Interviewer: The target is exodeoxyribonuclease III: GAPAAKAGARPGAAALFADRNRRRLPAGRIAMRLATWNVNSLKVRLPQVLQWLADNPIEVLCLQELKMDHPVFPLAEIEAAGYQAAWFGQKTYNGVAILVKNGCSLTDVVAGMPGYDDEQRRVIAASVDGVRVMCAYFVNGEAVDSPKYQYKLQWLAQLEAYVAREVAQHADFALLGDYNIAPEDRDVYDAAAWQEQVLCTTPERESFKRLIGMGLSDSFRLFNQEEKQFSWWDYRAMAFRRNLGVRIDHILITDSLKARATACIIDKVPRKWERPSDHTPVVLTLRGVV

The starting minibinder is: MDEDEENKLIVNAFENEDGKLLLIAWYEDEEYPSKELEDETNKKIFDDEEELDKASEDIYKEYGDFYDEEGGLKLTEEEVRKLLKEYLGVEV

Computed backbone of the complex, before any changes:
């Protein structure tokens, strides 16, 4: 990945006279908004990503489904928008990126899952101002009788092991992405129709529960318990207008970040654009700690 | 969403932020305007929700076997032209 930009707290201007209002405290944690968005081809959606960042100048944006070879990632355009990037792209399929607002540090970039040789580029992790951020594009699986579903289950086991190591090493950890798992029946529009179908199988949901069991919380569900709150809708059958969706885009966070969480929303505005991704951003707000 | 499909056509029926009812088509993984789909010819505005719903349902009835799991249509160039002519009014 790209080398991390050197960003640190700059010494503030000295207080004028006895004014202490602008004094910076050591070891402070900045306020941070983090989002995840499966863009279903960055080639198609780059203008929408740039527009969304202009409208929502957040600190961290995790992207999935770049569908771009690594060397053609649009770094210059992203930098012109005021963002740094780490990415792990491959031609045609997959690809993940972490975009970080200028002024925040982006360090310790790790592409893929260490110790697991996988041709599919689905995971990238980095540290952003002391928060360990992992961006993941989970395997879809296609259908329960597909070899892709067996690959999904194997991939999940590897991700769980990697996440366990990251949680053990980082008190402030967030796992953002398209999980391709609807955690509970309230996360799909028709629980009976989806029962034991890919996204909703017992093995997939047990994997999600094991992630939660590592001391992680589903950020959206800290604030919203309602049914019919989705992040993905098929392009077919007027599914978005009819709200025939599933919630498969999530941000899981450690207890230390949970204590700072003040909101988590599904931003449906981009889904109303003319050439939208079939996913919409999910945005977590963390307050600062002074 | 693991598979790449060249010339995979997306057809989206929706209501935009301005309340306009649209049927719009584009090739997934191609920048716009794509080689075969220009911006002005890739969409149709409907005055009536029932007409848009019917067009969307008719596309599913005619092309349902061509959809992949991501909701894209795997069509030949000739089939794309036929769909665009019939549902968007585009002549090729």
């Amino acid at each position: 990945g790209a080398p991390a930009a050197k960003a640190g707290a700059r010494p503030g201007a000295a207080a004028l006279f006895a004014d202490r209002n602008r004094r910076r405290l050591p070891a402070g944690r900045i306020a941070m908004r983090l989002a995840t968005w499966n863009v279903n081809s960055l080639k198609v959606r780059l203008p929408q990503v740039l527009q969304w960042l202009a409208d929502n100048p957040i600190e961290v944006l995790c992207l999935q489904e770049l569908k771009m070879d690594h060397p053609v990632f649009p770094l210059a355009e992203i930098e012109a928008a005021g963002y740094q990037a780490a990415w792990f792209g491959q031609k045609t399929y997959n690809g993940v990126a972490i975009l970080v607002k200028n002024g925040c540090s982006l360090t310790d970039v790790v592409a893929g899952m260490p110790g697991y040789d996988d041709e599919q580029r689905r995971v990238i992790a980095a540290s952003v101002d002391g928060v360990r951020v992992m961006c993941a594009y989970f395997v879809n699986g296609e259908a329960v009788d597909s070899p892709k579903y067996q690959y999904k289950l194997q991939w999940l086991a590897q991700l769980e092991a990697y996440v366990a190591r990251e949680v053990a090493q980082h008190a402030d950890f967030a796992l953002l992405g398209d999980y391709n798992i609807a955690p509970e029946d309230r996360d799909v529009y028709d629980a009976a129709a989806w029962q034991e179908q890919v996204l909703c199988t017992t093995p997939e949901r047990e994997s999600f529960k094991r992630l939660i069991g590592m001391g992680l919380s589903d950020s959206f569900r800290l604030f919203n318990q309602e049914e019919k709150q989705f992040s993905w809708w098929d392009y077919r059958a007027m599914a978005f207008r009819r709200n025939l969706g599933v919630r498969i885009d999530h941000i899981l966070i450690t207890d230390s970040l949970k204590a700072r969480a003040t909101a988590c929303i599904i931003d449906k505005v981009p889904r109303k654009w003319e050439r939208p991704s079939d996913h919409t951003p999910v945005v977590l707000t963390l307050r600062g700690v002074v | 969403m693991d598979e790449d499909e060249e010339n995979k056509l997306i057809v989206n029926a929706f209501e935009n932020e301005d309340g306009k009812l649209l049927l719009i088509a584009w090739y997934e993984d191609e920048e716009y305007p794509s080689k075969e789909l220009e911006d002005e010819t890739n969409k149709k505005i409907f005055d009536d929700e029932e007409e848009l719903d019917k067009a969307s349902e008719d596309i599913y009835k005619e092309y349902g076997d061509f959809y992949d799991e991501e909701g894209g249509l795997k069509l030949t160039e000739e089939e794309v032209r036929k769909l665009l002519k019939e549902y968007l009014g585009v002549e090729v």

Every structure here, and every judgement that binding rises, falls or holds, is computed rather than measured.

The first mutant combines E17L and E69V in the binder's loops. E17 rests against target K272 and hydrogen-bonds to W273, while E69 lies against target E142. Does affinity go up or down?

Designer: Far down, by prediction, with no reliable bound arrangement. Leucine's side chain cannot hydrogen-bond, which may matter at W273, but either substitution could be responsible.

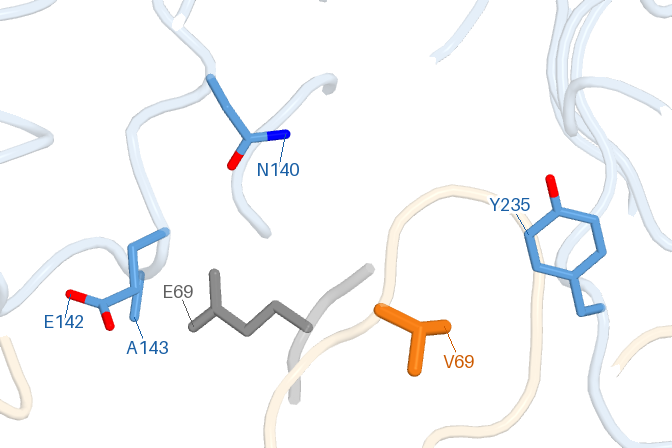
E69V laid onto the earlier pose near target N140, E142 and Y235, with the old side chain gray, the new one orange and target residues blue. Throughout, dashed lines are the polar contacts of just the one model drawn; the text follows the consensus of the predictions, so the two can differ.

Interviewer: Next are the loop substitutions D4M and G71Q. Binder D4 has no lasting contact, and G71 grazes target D234 and R236. How would you characterise the outcome?

Designer: Predicted binding is about unchanged, so the starting design stays. The binder shifts, and Q71 meets target Y93. Binder E70 trades its salt bridge to target K67 for a backbone hydrogen bond, and close approaches between acidic groups disappear. The gains and losses may cancel.

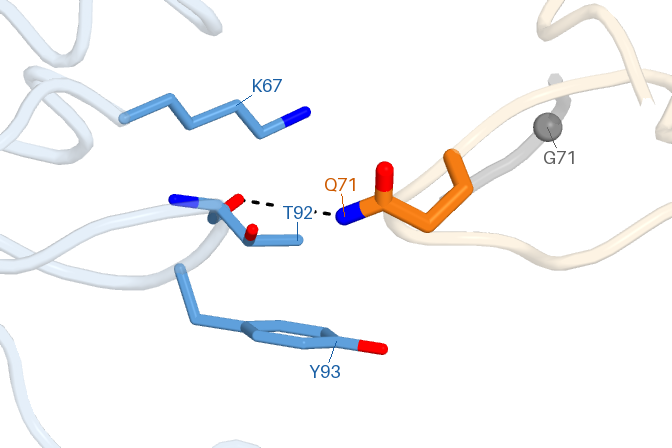
G71Q near target K67, T92 and Y93, with the old binder laid onto the new pose.

Interviewer: Y60A changes a first-helix residue lying against target R236, and E69Y replaces the acid beside target E142. Keep, cut or indifferent?

Designer: Cut; modelled binding worsens sharply, and the binder has no dependable placement. Alanine probably takes away a ring that supports the arginine, though the added bulk at 69 could also hurt.

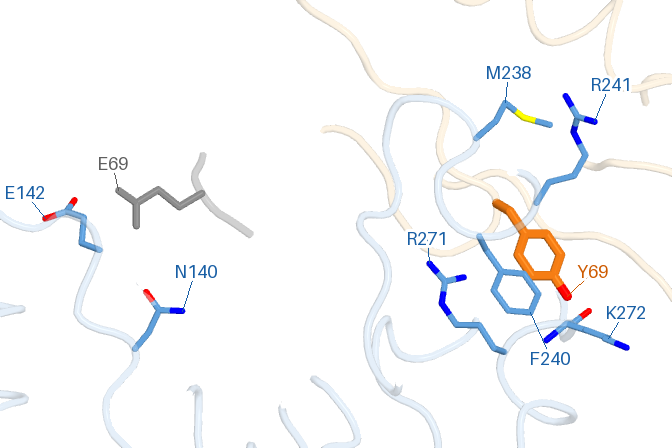
E69Y laid onto the earlier pose, with target residues including N140 and E142.

Interviewer: Now E3S with L52Y. Binder E3, in a loop, brushes target Y93, and L52, in the first helix, sits against target M238. Better, worse or tie?

Designer: Much worse in the prediction, which leaves the new contacts uncertain. Tyrosine's polar hydroxyl may be unwelcome near the greasy methionine, but its effect can't be separated from E3S.

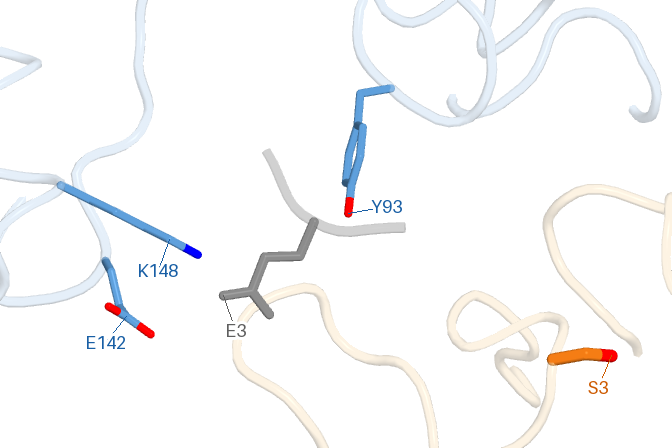
E3S laid onto the earlier pose, with target Y93, E142 and K148.

Interviewer: Binder Y27, in the second strand, skims target V44, and loop residue E28 forms a salt bridge with target K67. What is your verdict on Y27R with E28R?

Designer: Unfavourable; computed binding drops steeply, and no convincing complex emerges. The pair plausibly turns attraction into repulsion, since the target offers K43, R45 and K67 in this area.

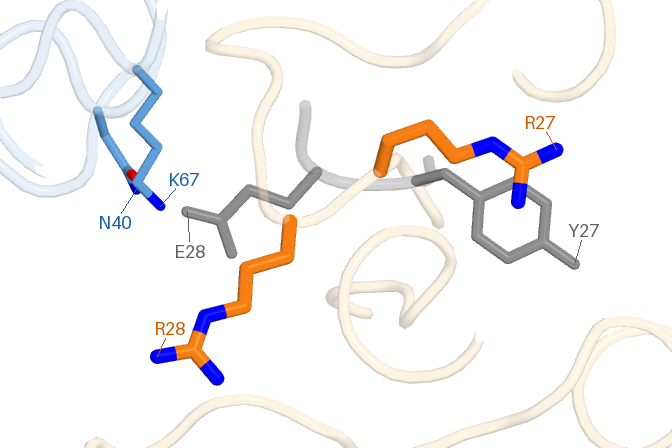
Y27R and E28R laid onto the earlier pose, with target N40 and K67.

Interviewer: In the binder's first strand, N12 touches target Y235, and F14 covers target K272, W273 and E274. Which way do N12D and F14M push affinity?

Designer: Up, as predicted, and this becomes the best design so far. D12 stays against Y235 and adds a salt bridge to target R271. M14 retains K272 but leaves W273 and E274. Elsewhere, binder E57 loses its bridge to target R242. The new charge pair is a likely contributor, although neither substitution appears alone.

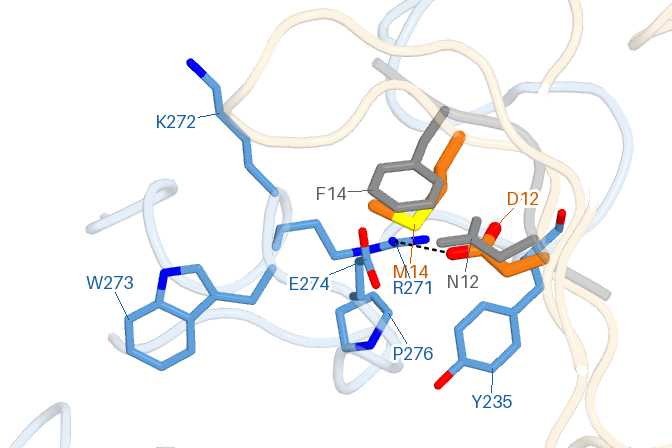
N12D and F14M with target Y235, R271, K272, W273, E274 and P276.

Interviewer: On that design, characterise E31K with L52D. Binder E31, in a loop, only just reaches target K43, and L52 still lies on target M238.

Designer: Severely impaired binding is expected, with no trustworthy pose, so both are dropped. Burying aspartate against methionine would cost it its surrounding water, and K31 could be repelled by the target's lysine.

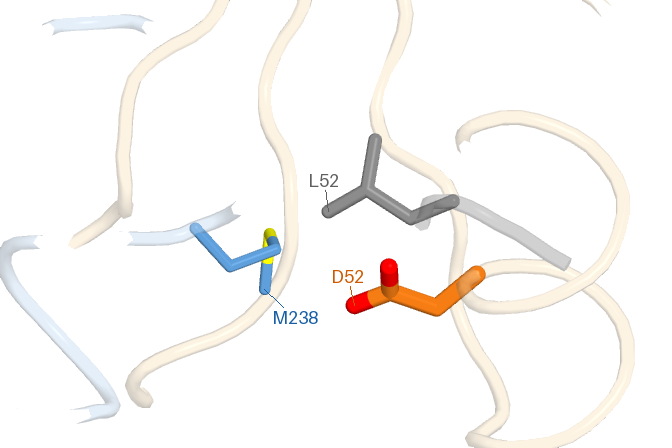
L52D laid onto the earlier pose beside target M238.

Interviewer: L52F changes that same leucine on target M238, and E69D shortens the loop acid touching target E142. What's your call: keep, cut or indifferent?

Designer: Keep both; predicted binding improves. F52 leans on target R241, while D69 makes a backbone hydrogen bond to target R236, though its charge remains near E142. Binder E17 also gains contact with target V269. A nonpolar ring can lie well along arginine, and the shorter acid may let the loop settle, so either could help.

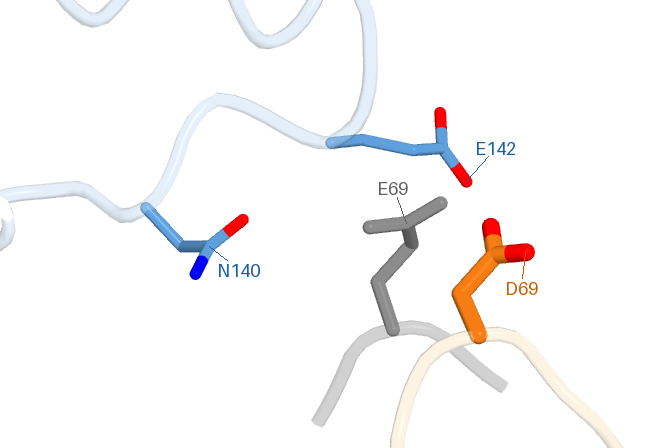
E69D with target N140 and E142.

Interviewer: Then come S56G and E79Q. Binder S56, in the first helix, contacts target M238, while E79, in the second, has no regular partner. Which tag fits: better, worse or tie?

Designer: Better, by computation, and both carry forward. G56 hardly reaches M238 and Q79 stays out of contact, but binder A13 and F52 now close against that methionine. Removing the serine side chain may make room for them, although E79Q can't be ruled out.

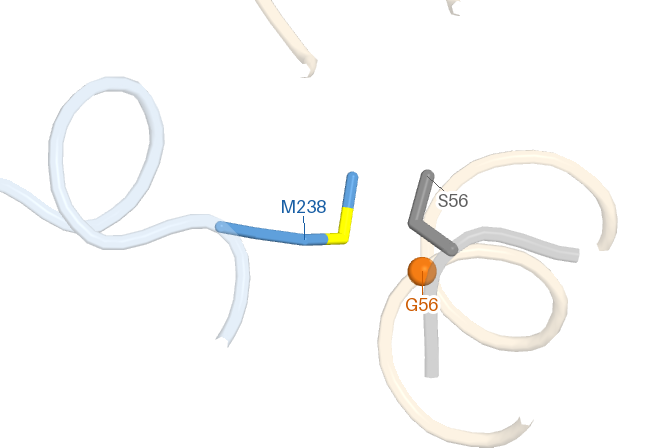
S56G beside target M238.

Interviewer: What verdict would you give V11F with D53Y? Binder V11, in the first strand, grazes target Y235, and D53, in the first helix, forms a salt bridge with target R241.

Designer: Unfavourable; modelled binding falls a long way. F11 still only grazes Y235. Y53 lies against target M238 and R241 and hydrogen-bonds to the arginine, but binder M14 loses target F240 and binder E17 loses target V269. I suspect the added packing can't replace the charge pair at 53, though the bulkier F11 might also disturb the strand.

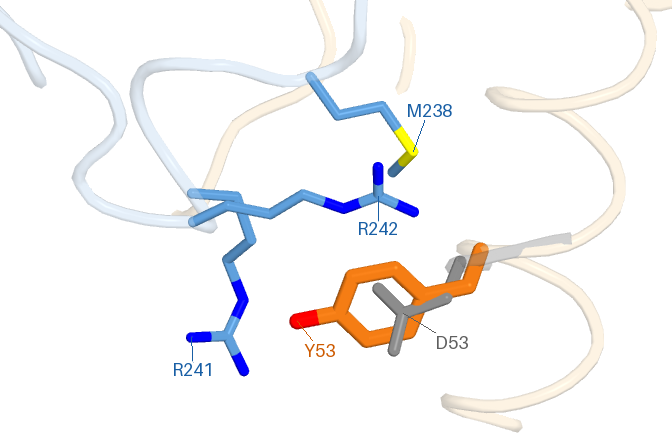
D53Y with target M238, R241 and R242.

Interviewer: In the best design so far, M14 touches target F240, K272 and P276, and F52 touches target M238 and R241. Do M14I and F52Q move affinity up or down?

Designer: Down, the prediction says. I14 holds only F240, and Q52 hydrogen-bonds to R241 in place of the ring's packing. Branched isoleucine probably lacks methionine's reach, and glutamine offers less nonpolar surface. Neither is kept.

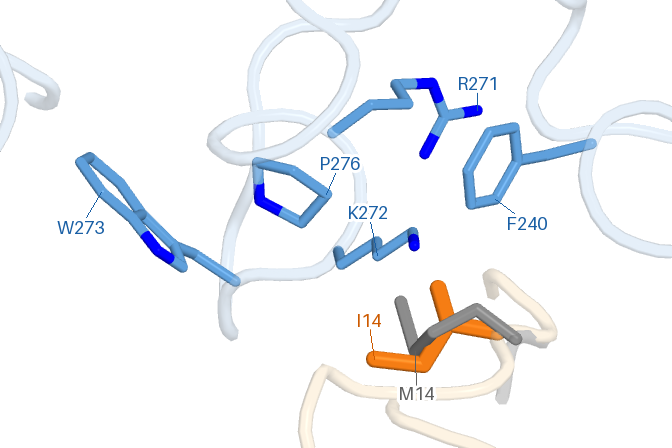
M14I with target F240, R271, K272, W273 and P276.

Interviewer: Binder L22, in the second strand, has a glancing contact with target E274, as loop residue E40 does with target R275. Characterise L22V with E40K.

Designer: Essentially unchanged binding is predicted, so neither is adopted. Neither new side chain holds a target contact, while binder E30 comes to rest on target K43. Both substituted positions seem peripheral.

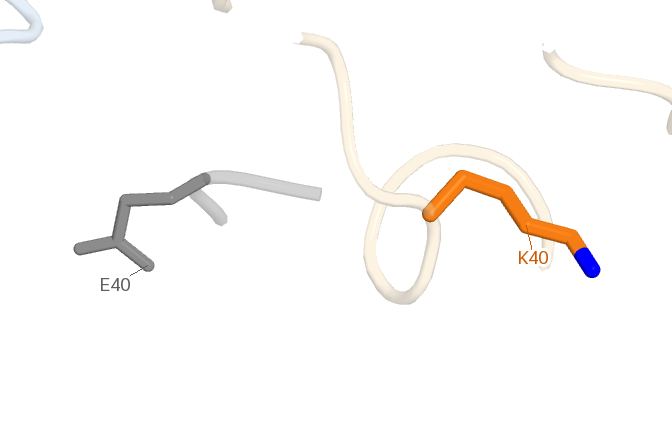
E40K with the old binder laid onto the new pose and no target residue close enough to draw.

Interviewer: E40K appears again, now with E91D, at a binder loop position with no stable target contact. Keep, cut or indifferent?

Designer: Indifferent; computed binding is flat, and the best design so far stands. Neither K40 nor D91 engages the target, which probably explains why even a charge reversal is tolerated.

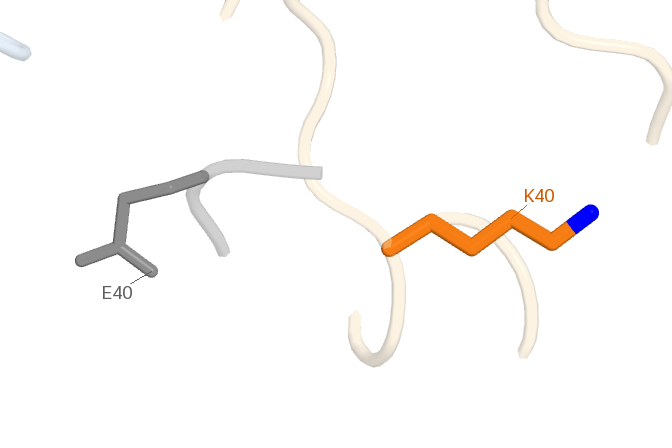
E40K in this mutant's pose, with the old binder overlaid and no target residue within drawing range.

Interviewer: D53T replaces the acid paired with target R241, and D68G changes a loop residue that brushes target R236. Better, worse or tie?

Designer: Worse, as modelled. T53 loses the salt bridge and merely skims target M238, while G68 still brushes R236. Binder E15 picks up a bridge to R241, apparently without making up the loss. That again suggests 53 needs its charge, though glycine could also loosen the loop.

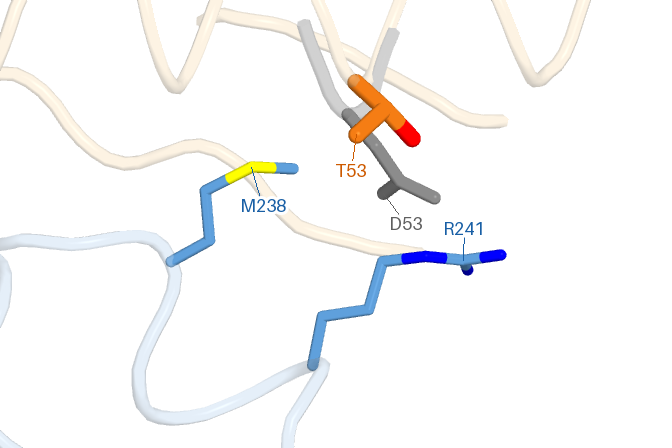
D53T with target M238 and R241.

Interviewer: What's the verdict on E40K with K43S? The binder's own K43, in its third strand, lies along target E274 and forms a salt bridge with it, while E40 only grazes target R275.

Designer: Unfavourable; expected binding goes down. S43 has no lasting contact, and K40 stays at the edge of R275. Since E40K appears in two neutral mutants, losing the lysine's hold on E274 is the likely cause.

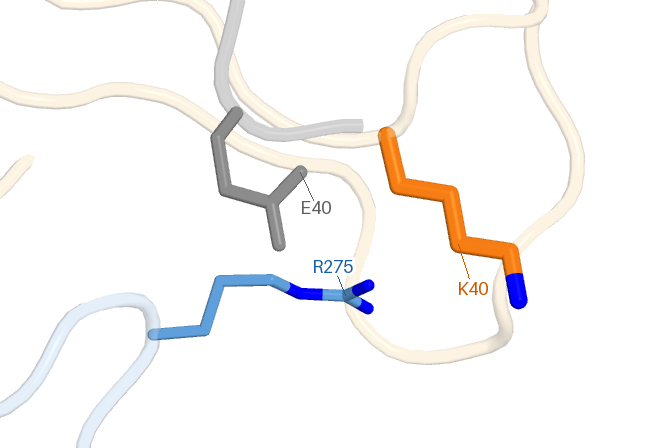
E40K near target R275, with the old binder laid onto the new pose.

Interviewer: Binder E6, in a loop, and E86, in the second helix, make no persistent contact with the target. Do E6L and E86K push affinity up or down?

Designer: Neither direction, it seems from the prediction, and they aren't retained. L6 and K86 also stay off the interface, so their chemistry presumably matters little to the target.

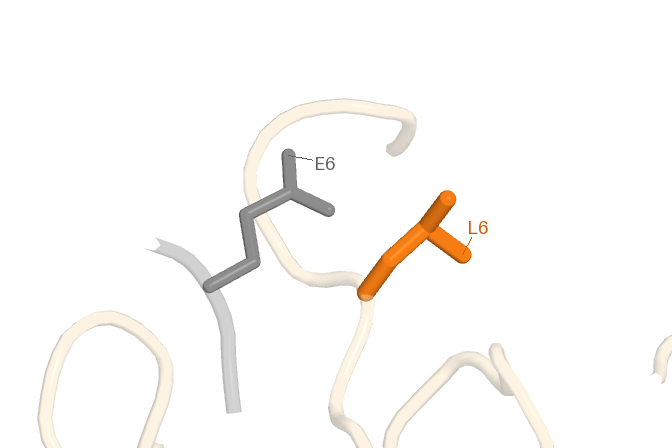
E6L with the old binder laid onto the new pose and no target residue near enough to show.

Interviewer: Which design is best overall?

Designer: The one carrying N12D, F14M, L52F, S56G, E69D and E79Q. It is predicted to bind far better than the start, with a confidently modelled interface. Its sequence is: MDEDEENKLIVDAMENEDGKLLLIAWYEDEEYPSKELEDETNKKIFDDEEEFDKAGEDIYKEYGDFYDDEGGLKLTEEQVRKLLKEYLGVEV

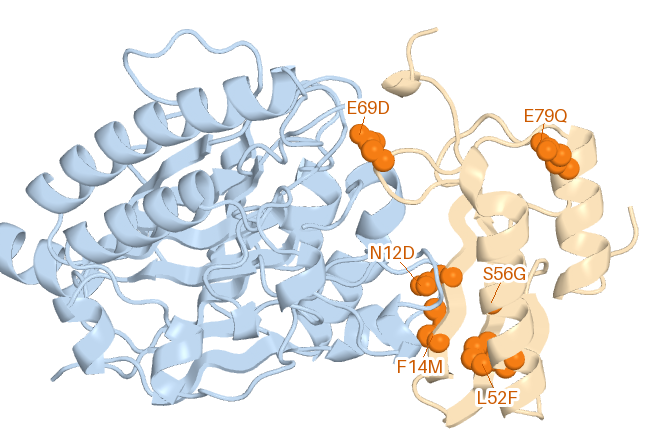
The whole final complex, with the target pale blue, the binder pale orange and side chains that differ from the start as orange spheres.

Interviewer: What does this target want from a binder?

Designer: The predictions favour acids facing its many basic residues: binder D12 at target R271, E49 and D53 at target R241, and E28 and E30 at target R45 and K43. The charges reverse at target E274, which pairs with the binder's K43.

They also favour nonpolar and aromatic packing among those charges. Binder I10 and W26 meet target Y235, flexible M14 reaches target F240, K272 and P276, and Y60 and Y67 support target R236. Binder E17 adds a hydrogen bond to target W273. Around target M238, the preferred combination is phenylalanine at binder position 52 with small residues at 13 and 56.

The predictions argue against polar or charged groups at binder position 52, removing the charge at 43 or 53, and arginines at 27 and 28. Mutants that give up E17 or Y60 while putting valine or tyrosine at 69 also fare badly. Because every substitution comes paired with another, these preferences for single positions remain inferences.